Biochemist: The target is the HicA toxin of a Bacillales toxin-antitoxin system: MSDYQQYLNERDKLDFLVQKGYRINAVHEHLDGASVEFFHPSSKKRETLQIGTANARKYFSSLLIKQNLGIK

The starting binder is a nanobody: EVQLVESGGGLVQPGGSLRLSCAASGGTSSVNIMGWFRQAPGKEREFVAAIDSRYGTTAYADSVKGRFTISADNSKNTAYLQMNSLKPEDTAVYYCAKVHLGSRYDWGQGTLVTVSS

A model of the two together, with the target as the first chain:
């Protein structure tokens, strides 16, 4: 799978959780990428995504900025 | 507790440039987001720019896009705001902030930028 296709897949997973009302609760860096923990404030459910591409890491970082700064 | 010290403010002519610095010390955070906000007299504090220093991701207010650039030097725990093509409406006290989860902020004391002939 190309790096760009992996990015698109990872972006879609991130977008899906955000659209379902999840918020980023923690980020854990490791050699092969990042583990991004999401938390749903209403259901109290937690989900964790493994993000390996550089572009998807930049993408969830932009989501994190928007989430914590209230930027549309 | 994070301590933030801004510097670089001053008086500048329209069209001029200034570079603001924000040195962070103390405290820890699981989120490496630093930002700049500004407050003009009689107005509410507004967002200017932010950077996630871990990934280099930036965000800007529409009013400053293309004119302002935020950057970071992680070895110095310092964020910078390069302000070009300054306009009188950019006149404000500029505040550095460290942004935490839950939209909680630690604020600097502010540095005044005046853009006037």
């Amino acid at each position: 799978m190309s790096d760009y296709q992996q990015y698109l897949n990872e972006r879609d997973k991130l977008d899906f959780l955000v659209q379902k009302g999840y918020r980023i609760n923690a980020v854990h860096e490791h050699l092969d990428g990042a583990s991004v923990e999401f938390f749903h404030p209403s259901s109290k459910k937690r989900e964790t995504l493994q993000i390996g591409t550089a572009n998807a890491r930049k993408y969830f970082s932009s989501l994190l900025i928007k989430q914590n700064l209230g930027i549309k | 507790e994070v301590q933030l010290v801004e510097s670089g403010g001053g008086l500048v002519q329209p069209g001029g440039s200034l570079r603001l610095s924000c040195a962070a010390s103390g405290g820890t955070s699981s989120v490496n987001i630093m930002g700049w906000f500004r407050q003009a007299p009689g107005k509410e504090r507004e967002f200017v720019a932010a950077i996630d220093s871990r990934y280099g991701t930036t965000a800007y207010a529409d009013s400053v896009k293309g004119r302002f650039t935020i950057s970071a030097d992680n070895s110095k725990n310092t964020a910078y705001l390069q302000m070009n093509s300054l306009k009188p409406e950019d006149t404000a006290v500029y505040y550095c902030a460290k942004v935490h989860l839950g939209s909680r902020y630690d604020w600097g004391q502010g540095t005044l930028v005046t853009v006037s002939s």

Where do they meet?

Structural biologist: Mainly along the target's helix from Arg57 to Leu69, and at its strand residues Asn25 and Glu29. These structures and outcomes are unverified predictions, computed rather than measured. Numbering is sequential along each chain. Mutated residues always belong to the binder, and their contact partners to the target.

Biochemist: The first trial pairs D52N and V99T. Asp52 in CDR2 hydrogen-bonds to Ser61, and Val99 in CDR3 rests against Asn68 and Leu69. Do they improve complementarity?

Structural biologist: No, predicted binding worsens, with no reliable pose. Removing a charge or putting a hydroxyl beside Leu69 could be responsible.

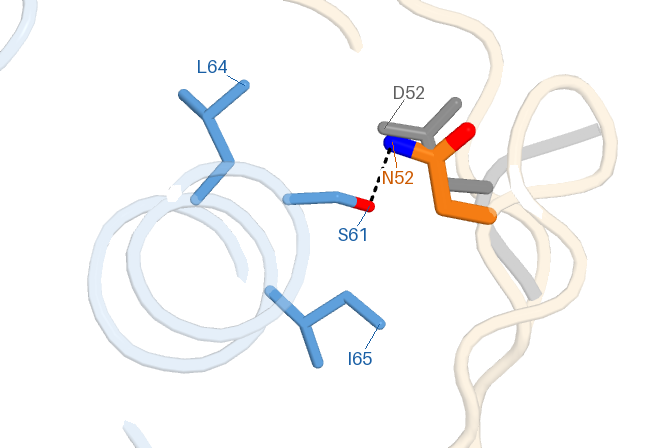
D52N near target Ser61, Leu64 and Ile65, with the old side chain gray, the new orange and the target blue. Throughout, dashed lines are the polar contacts of just the one model drawn; the text follows the consensus of the predictions, so the two can differ.

Biochemist: Do R54Q and L101Y leave binding intact? Arg54 in CDR2 forms a salt bridge with Glu29, and Leu101 in CDR3 touches Asn25.

Structural biologist: No, they are predicted to impair it. The pose is uncertain, but glutamine cannot keep a salt bridge, which may contribute.

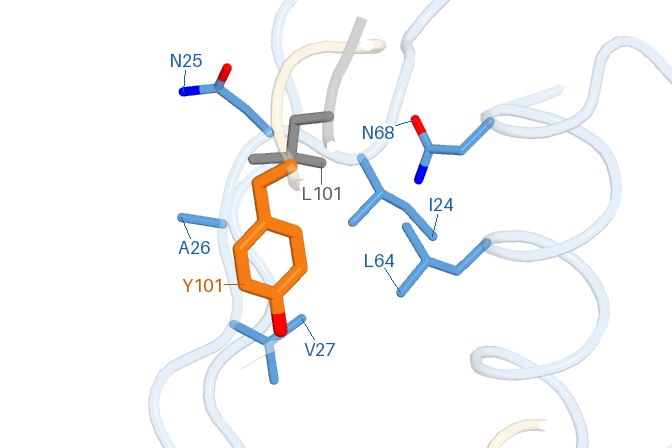
L101Y near target Asn25, Ala26 and Leu64.

Biochemist: Next come I33F, T57V and V99H. Ile33 in CDR1 contacts Leu64 and Ile65, while Thr57 in CDR2 hydrogen-bonds to Ser61. Stronger or weaker than the parent?

Structural biologist: Much weaker in the prediction, without a dependable pose. Valine lacks threonine's hydroxyl, and two new rings might crowd the helix.

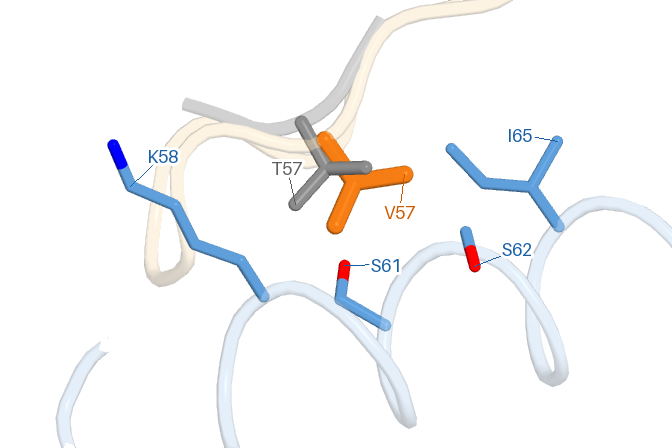
T57V, laid onto the parent's pose, near target Ser61, Ser62 and Ile65.

Biochemist: Is a variant with Y55F and V99D predicted to be the better binder? Tyr55 in CDR2 hydrogen-bonds to Glu29 and lies against Arg57, Phe60 and Ser61.

Structural biologist: No, far worse, and its placement is unresolved. Losing the hydroxyl and putting a charge beside greasy Leu69 are both plausible costs.

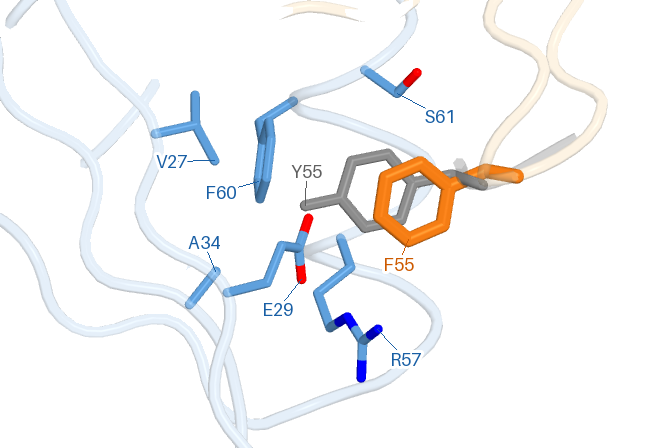
Y55F near target Glu29, Arg57 and Phe60.

Biochemist: Ala59 in CDR2 grazes Ile65 and Ile71, and Ser103 in CDR3 hydrogen-bonds to the Asn68 backbone. A59S with S103T: keep, cut or indifferent?

Structural biologist: Cut; predicted binding worsens. No trustworthy pose emerges to explain why such small changes hurt.

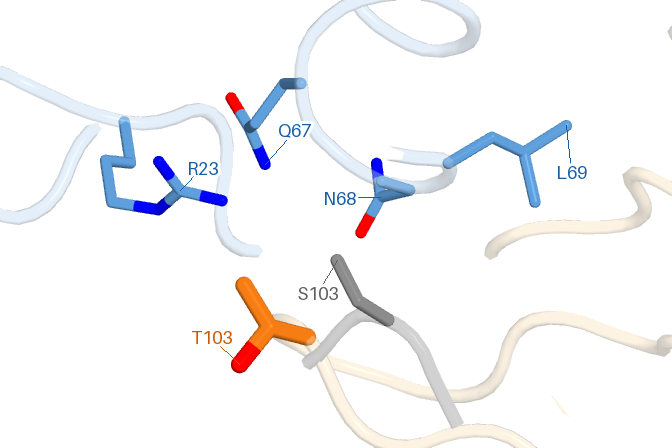
S103T near target Gln67, Asn68 and Leu69.

Biochemist: Could T57Y and V99I give a tighter hold? Thr57 touches Ser62 and Ile65 as well as Ser61.

Structural biologist: No, a looser hold is predicted, with no settled pose. Tyrosine may be too large to replace a short hydrogen-bonding side chain there.

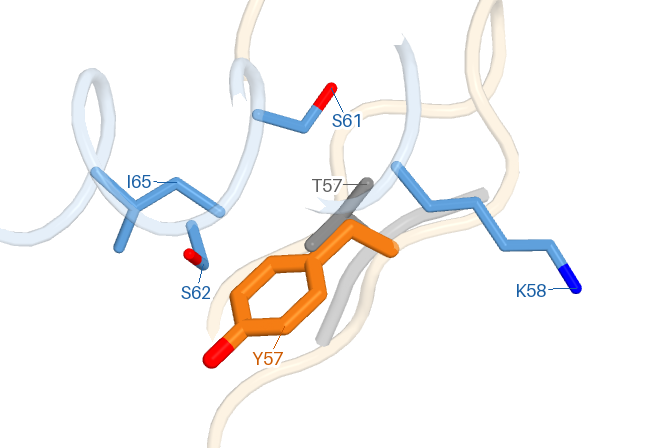
T57Y near target Ser61, Ser62 and Ile65.

Biochemist: Do V99F and L101I improve complementarity? Val99 still meets Asn68 and Leu69, and Leu101 meets Asn25.

Structural biologist: Yes, predicted binding improves greatly, and this becomes the parent. Phe99 keeps both partners, probably covering them more fully, while Ile101 adds Ala26. CDR2 contacts shift too: the binder's Ala50 reaches Ile65, and its Thr57 bonds to the Lys58 backbone.

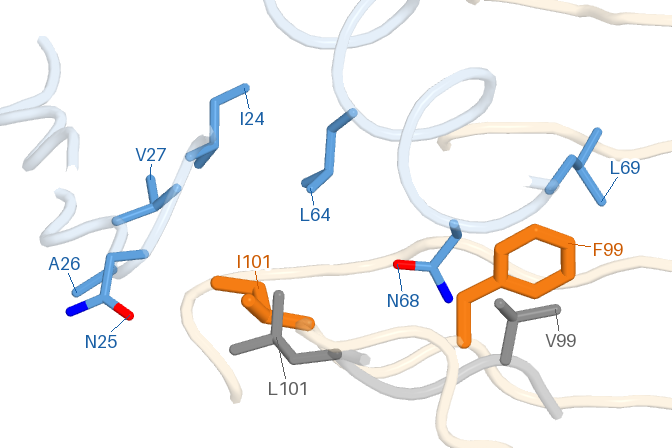
L101I and V99F near target Asn25, Ala26, Asn68 and Leu69.

Biochemist: Do Y55D and F99S leave binding intact? Tyr55 now contacts Arg57 and Lys58 while bonding to Glu29, and Phe99 covers Asn68 and Leu69.

Structural biologist: No, the model has it badly impaired and finds no convincing pose. Replacing two rings with small polar groups probably sacrifices too much packing.

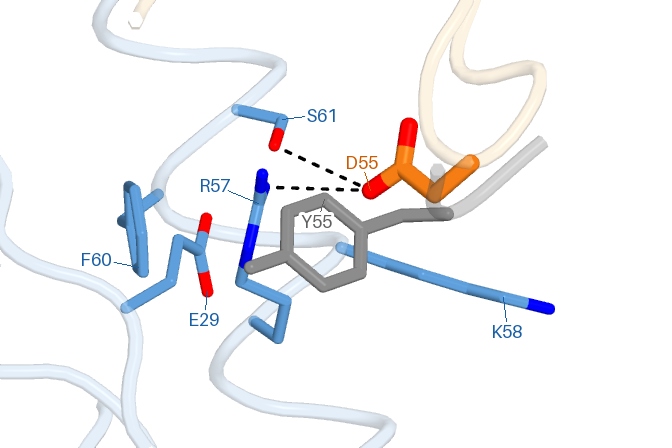
Y55D near target Glu29, Arg57 and Lys58.

Biochemist: F99V restores valine beside Leu69, and S103G removes the side chain that bonds to Asn68. Stronger or weaker?

Structural biologist: Much weaker, as modelled. Val99 retains both partners, but Gly103 only brushes Asn68, and the new Ala50 and Thr57 contacts on the binder vanish. Either mutation could contribute.

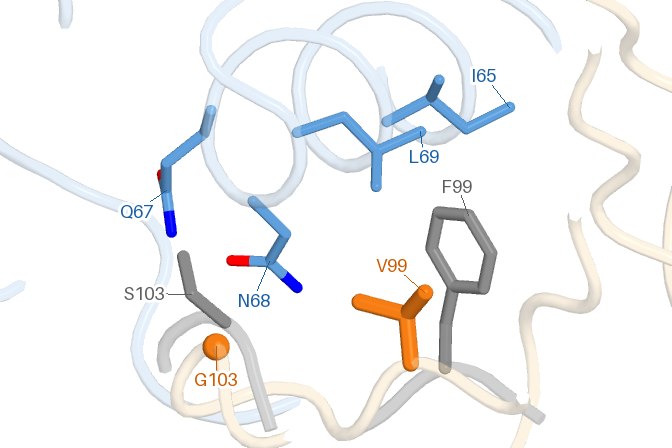
F99V and S103G near target Asn68 and Leu69.

Biochemist: Is R54Y with G102T predicted to bind better? Arg54 pairs with Glu29, and Gly102 in CDR3 skims Asn68.

Structural biologist: No, worse. Tyr54 merely grazes Glu29 and Arg57, Thr102 gains nothing, and the binder's Ser103 loses its bond to Asn68. The missing polar links likely matter.

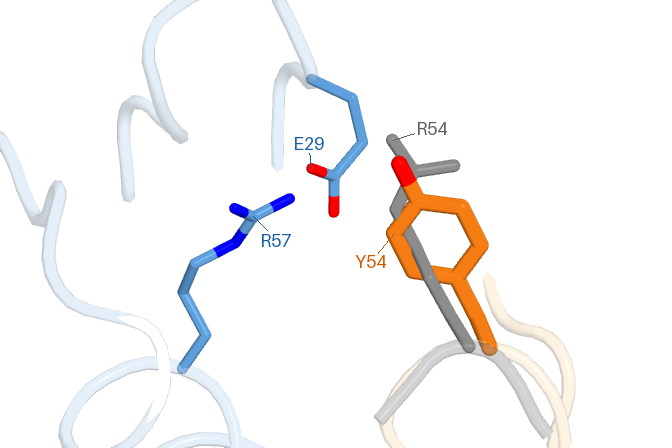
R54Y near target Glu29 and Arg57.

Biochemist: Your call on S30L with Y55E? Ser30 in CDR1 lightly touches Val27, and Tyr55 bonds to Glu29.

Structural biologist: Cut; computed binding worsens. Leu30 remains peripheral. Glu55 forms a salt bridge with Arg57, but that apparently cannot offset losing the ring, its Glu29 bond and the bond from binder Thr57 to Ser61.

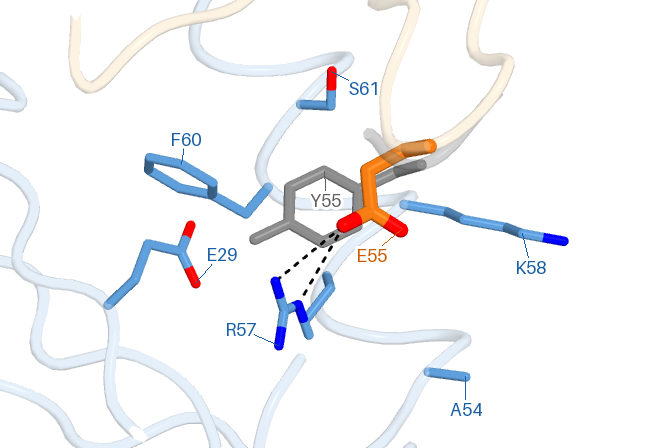
Y55E near target Glu29, Arg57 and Ser61.

Biochemist: Could S30K and Y105D tighten the hold? Ser30 grazes Val27, and Tyr105 in CDR3 hydrogen-bonds to the Asn68 backbone.

Structural biologist: No, the predicted hold is far looser. Lys30 finds no steady partner, and Asp105 is probably too short to replace tyrosine's bond.

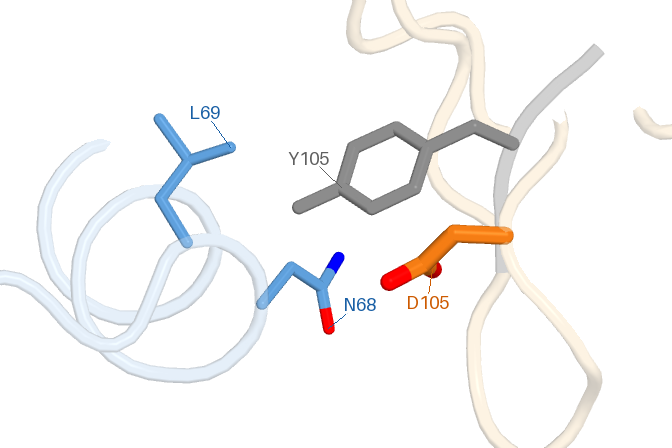
Y105D near target Asn68 and Leu69.

Biochemist: Do I101L and S103G improve complementarity? Ile101 sits against Asn25 and Ala26, and Ser103 bonds to Asn68.

Structural biologist: No, predicted binding is about unchanged, so the parent stays. Leu101 trades Asn25 for Leu64, and Gly103 gives up the bond. That tolerance suggests F99V drove the loss when it accompanied S103G.

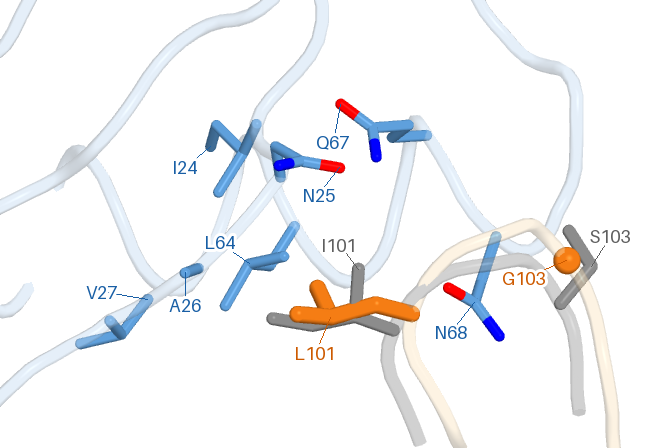
I101L and S103G near target Ala26, Leu64 and Asn68.

Biochemist: Do M34W, D52Y and F99I leave binding intact? Met34 in CDR1 has no steady partner, Asp52 bonds to Ser61, and Phe99 covers Asn68 and Leu69.

Structural biologist: Yes, and they are predicted to improve it, so all three carry forward. Tyr52 hydrogen-bonds to Glu29 while contacting Ser61 and Ile65. Bridging strand and helix is the likeliest benefit, since Trp34 makes no lasting contact and Ile99 loses Leu69.

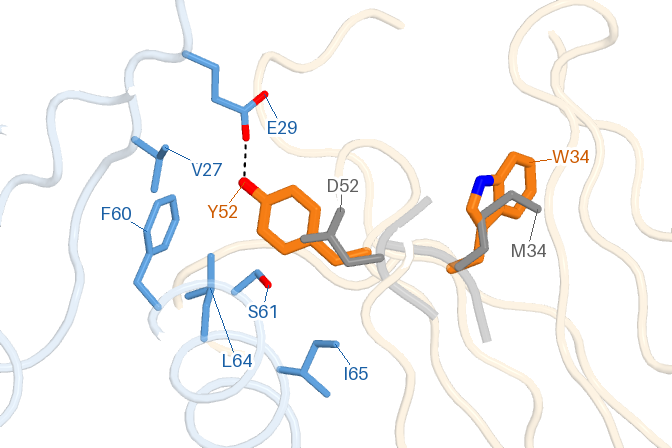
D52Y and M34W, with target Glu29, Ser61 and Ile65.

Biochemist: Now I33L, Y52D and R54G. Ile33 contacts Leu64 and Ile65, while Tyr52 and Arg54 both engage Glu29. Stronger or weaker?

Structural biologist: Far weaker, by prediction. Leu33 swaps Leu64 for Asn68, Asp52 reaches only Ser61, and Gly54 has no partner. Losing both links to Glu29 is probably costly.

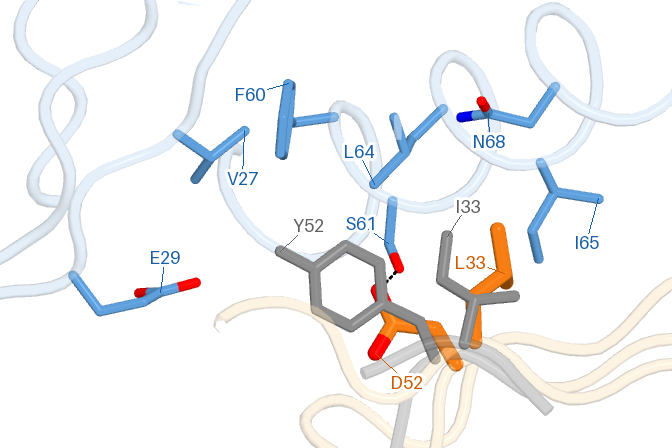
Y52D and I33L near target Glu29, Ser61 and Leu64.

Biochemist: Is Y52D with H100R and I101L predicted to bind better? Tyr52 bonds to Glu29, the His100 backbone in CDR3 bonds to Asn68, and Ile101 contacts Asn25, Ala26 and Leu64.

Structural biologist: No, far worse. Asp52 again misses Glu29, while Arg100 and Leu101 make only glancing contacts. Two losses involving Y52D suggest tyrosine matters, though neither isolates it.

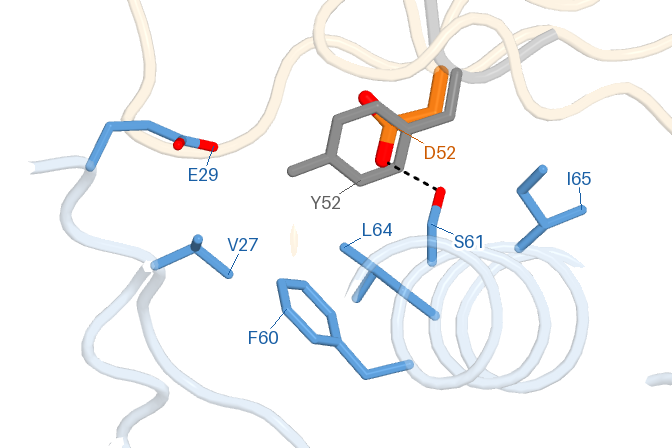
Y52D near target Glu29, Phe60 and Ser61.

Biochemist: In CDR1, Val31 rests on Val27 and Asn32 has no steady partner. V31I with N32R: keep, cut or indifferent?

Structural biologist: Keep; predicted binding improves, making this the parent. Ile31 loses steady contact, but Arg32 hydrogen-bonds to the Val27 backbone. Arginine's reach to the strand plausibly explains the gain, along with a new bond from the binder's Gly102 backbone to Asn68.

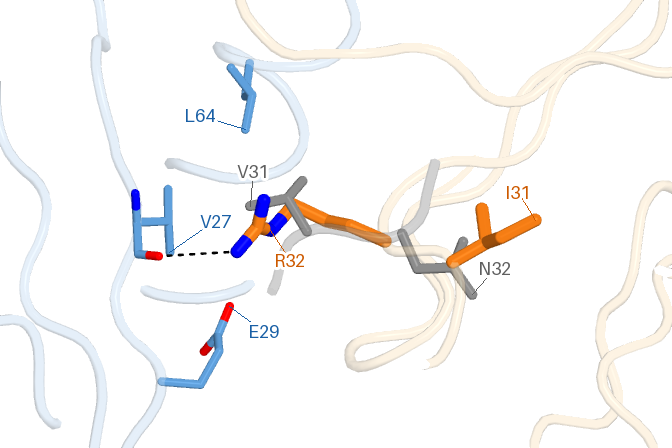
N32R and V31I near target Val27, Glu29 and Leu64.

Biochemist: Could I33Y, A50L and Y55W tighten the hold? Ile33 meets Leu64 and Ile65, Ala50 in CDR2 brushes Ile65, and Tyr55 lies against Arg57 and Phe60.

Structural biologist: No, a much looser hold is predicted, without a credible pose. Three enlargements may overcrowd the helix face.

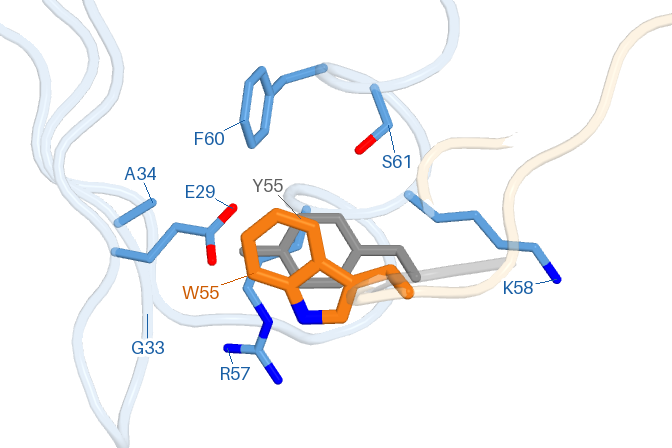
Y55W near target Arg57, Lys58 and Phe60.

Biochemist: Do I99F and S103K improve complementarity? Ile99 touches only Asn68, and Ser103 bonds to that residue's backbone.

Structural biologist: Yes, predicted binding improves, and both are kept. Phe99 regains Leu69, while Lys103 lies against Asn68 without the bond. The binder's Ala50 also recovers Ile65, and its Tyr52 gains Phe60. Fuller packing is the likely reason.

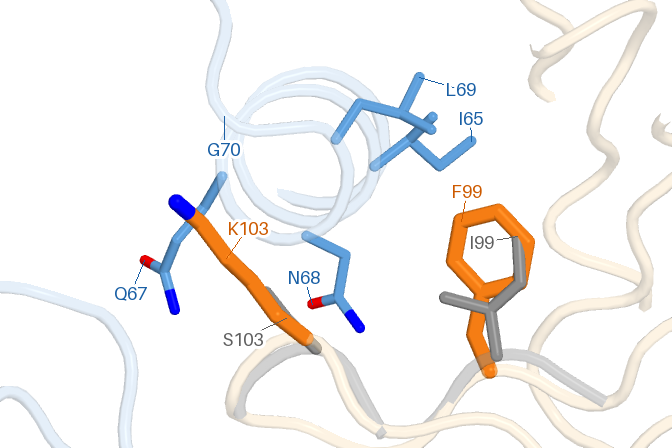
S103K and I99F near target Asn68 and Leu69.

Biochemist: Which design comes out best?

Structural biologist: That one, carrying V31I, N32R, M34W, D52Y, V99F, L101I and S103K: EVQLVESGGGLVQPGGSLRLSCAASGGTSSIRIWGWFRQAPGKEREFVAAIYSRYGTTAYADSVKGRFTISADNSKNTAYLQMNSLKPEDTAVYYCAKFHIGKRYDWGQGTLVTVSS

It is predicted to bind far better than the start, with a confidently modelled interface.

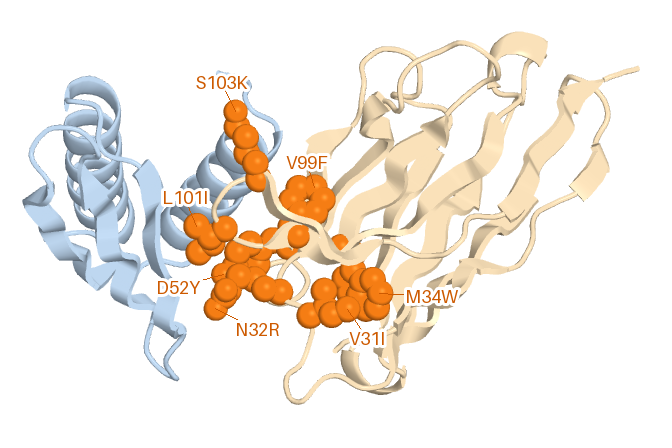
The final complex, with the target pale blue, the binder pale orange and side chains that differ from the start as orange spheres.

Biochemist: So what does this target want?

Structural biologist: The predictions favor nonpolar cover for the target's Leu64, Ile65 and Leu69, supplied by the binder's Ile33, Ala50, Phe99 and framework Phe37 and Phe47. An aliphatic side chain at binder position 101 suits target Asn25 and Ala26.

Around the target's Glu29, they favor positive charges and hydrogen-bond donors: the binder's Arg32 forms a salt bridge, Tyr52 a hydrogen bond, and Arg54 lies alongside. Binder Tyr55 covers target Arg57 and Phe60, binder Thr57 bonds to Ser61, and Tyr105 and the His100 backbone hold the target's Asn68. Binder position 103 looks more forgiving.

They disfavor polar side chains at binder position 99, acids replacing its tyrosines, loss of Arg54, and bulky rings at 33 or 57. Because mutations came in groups, each preference remains an inference.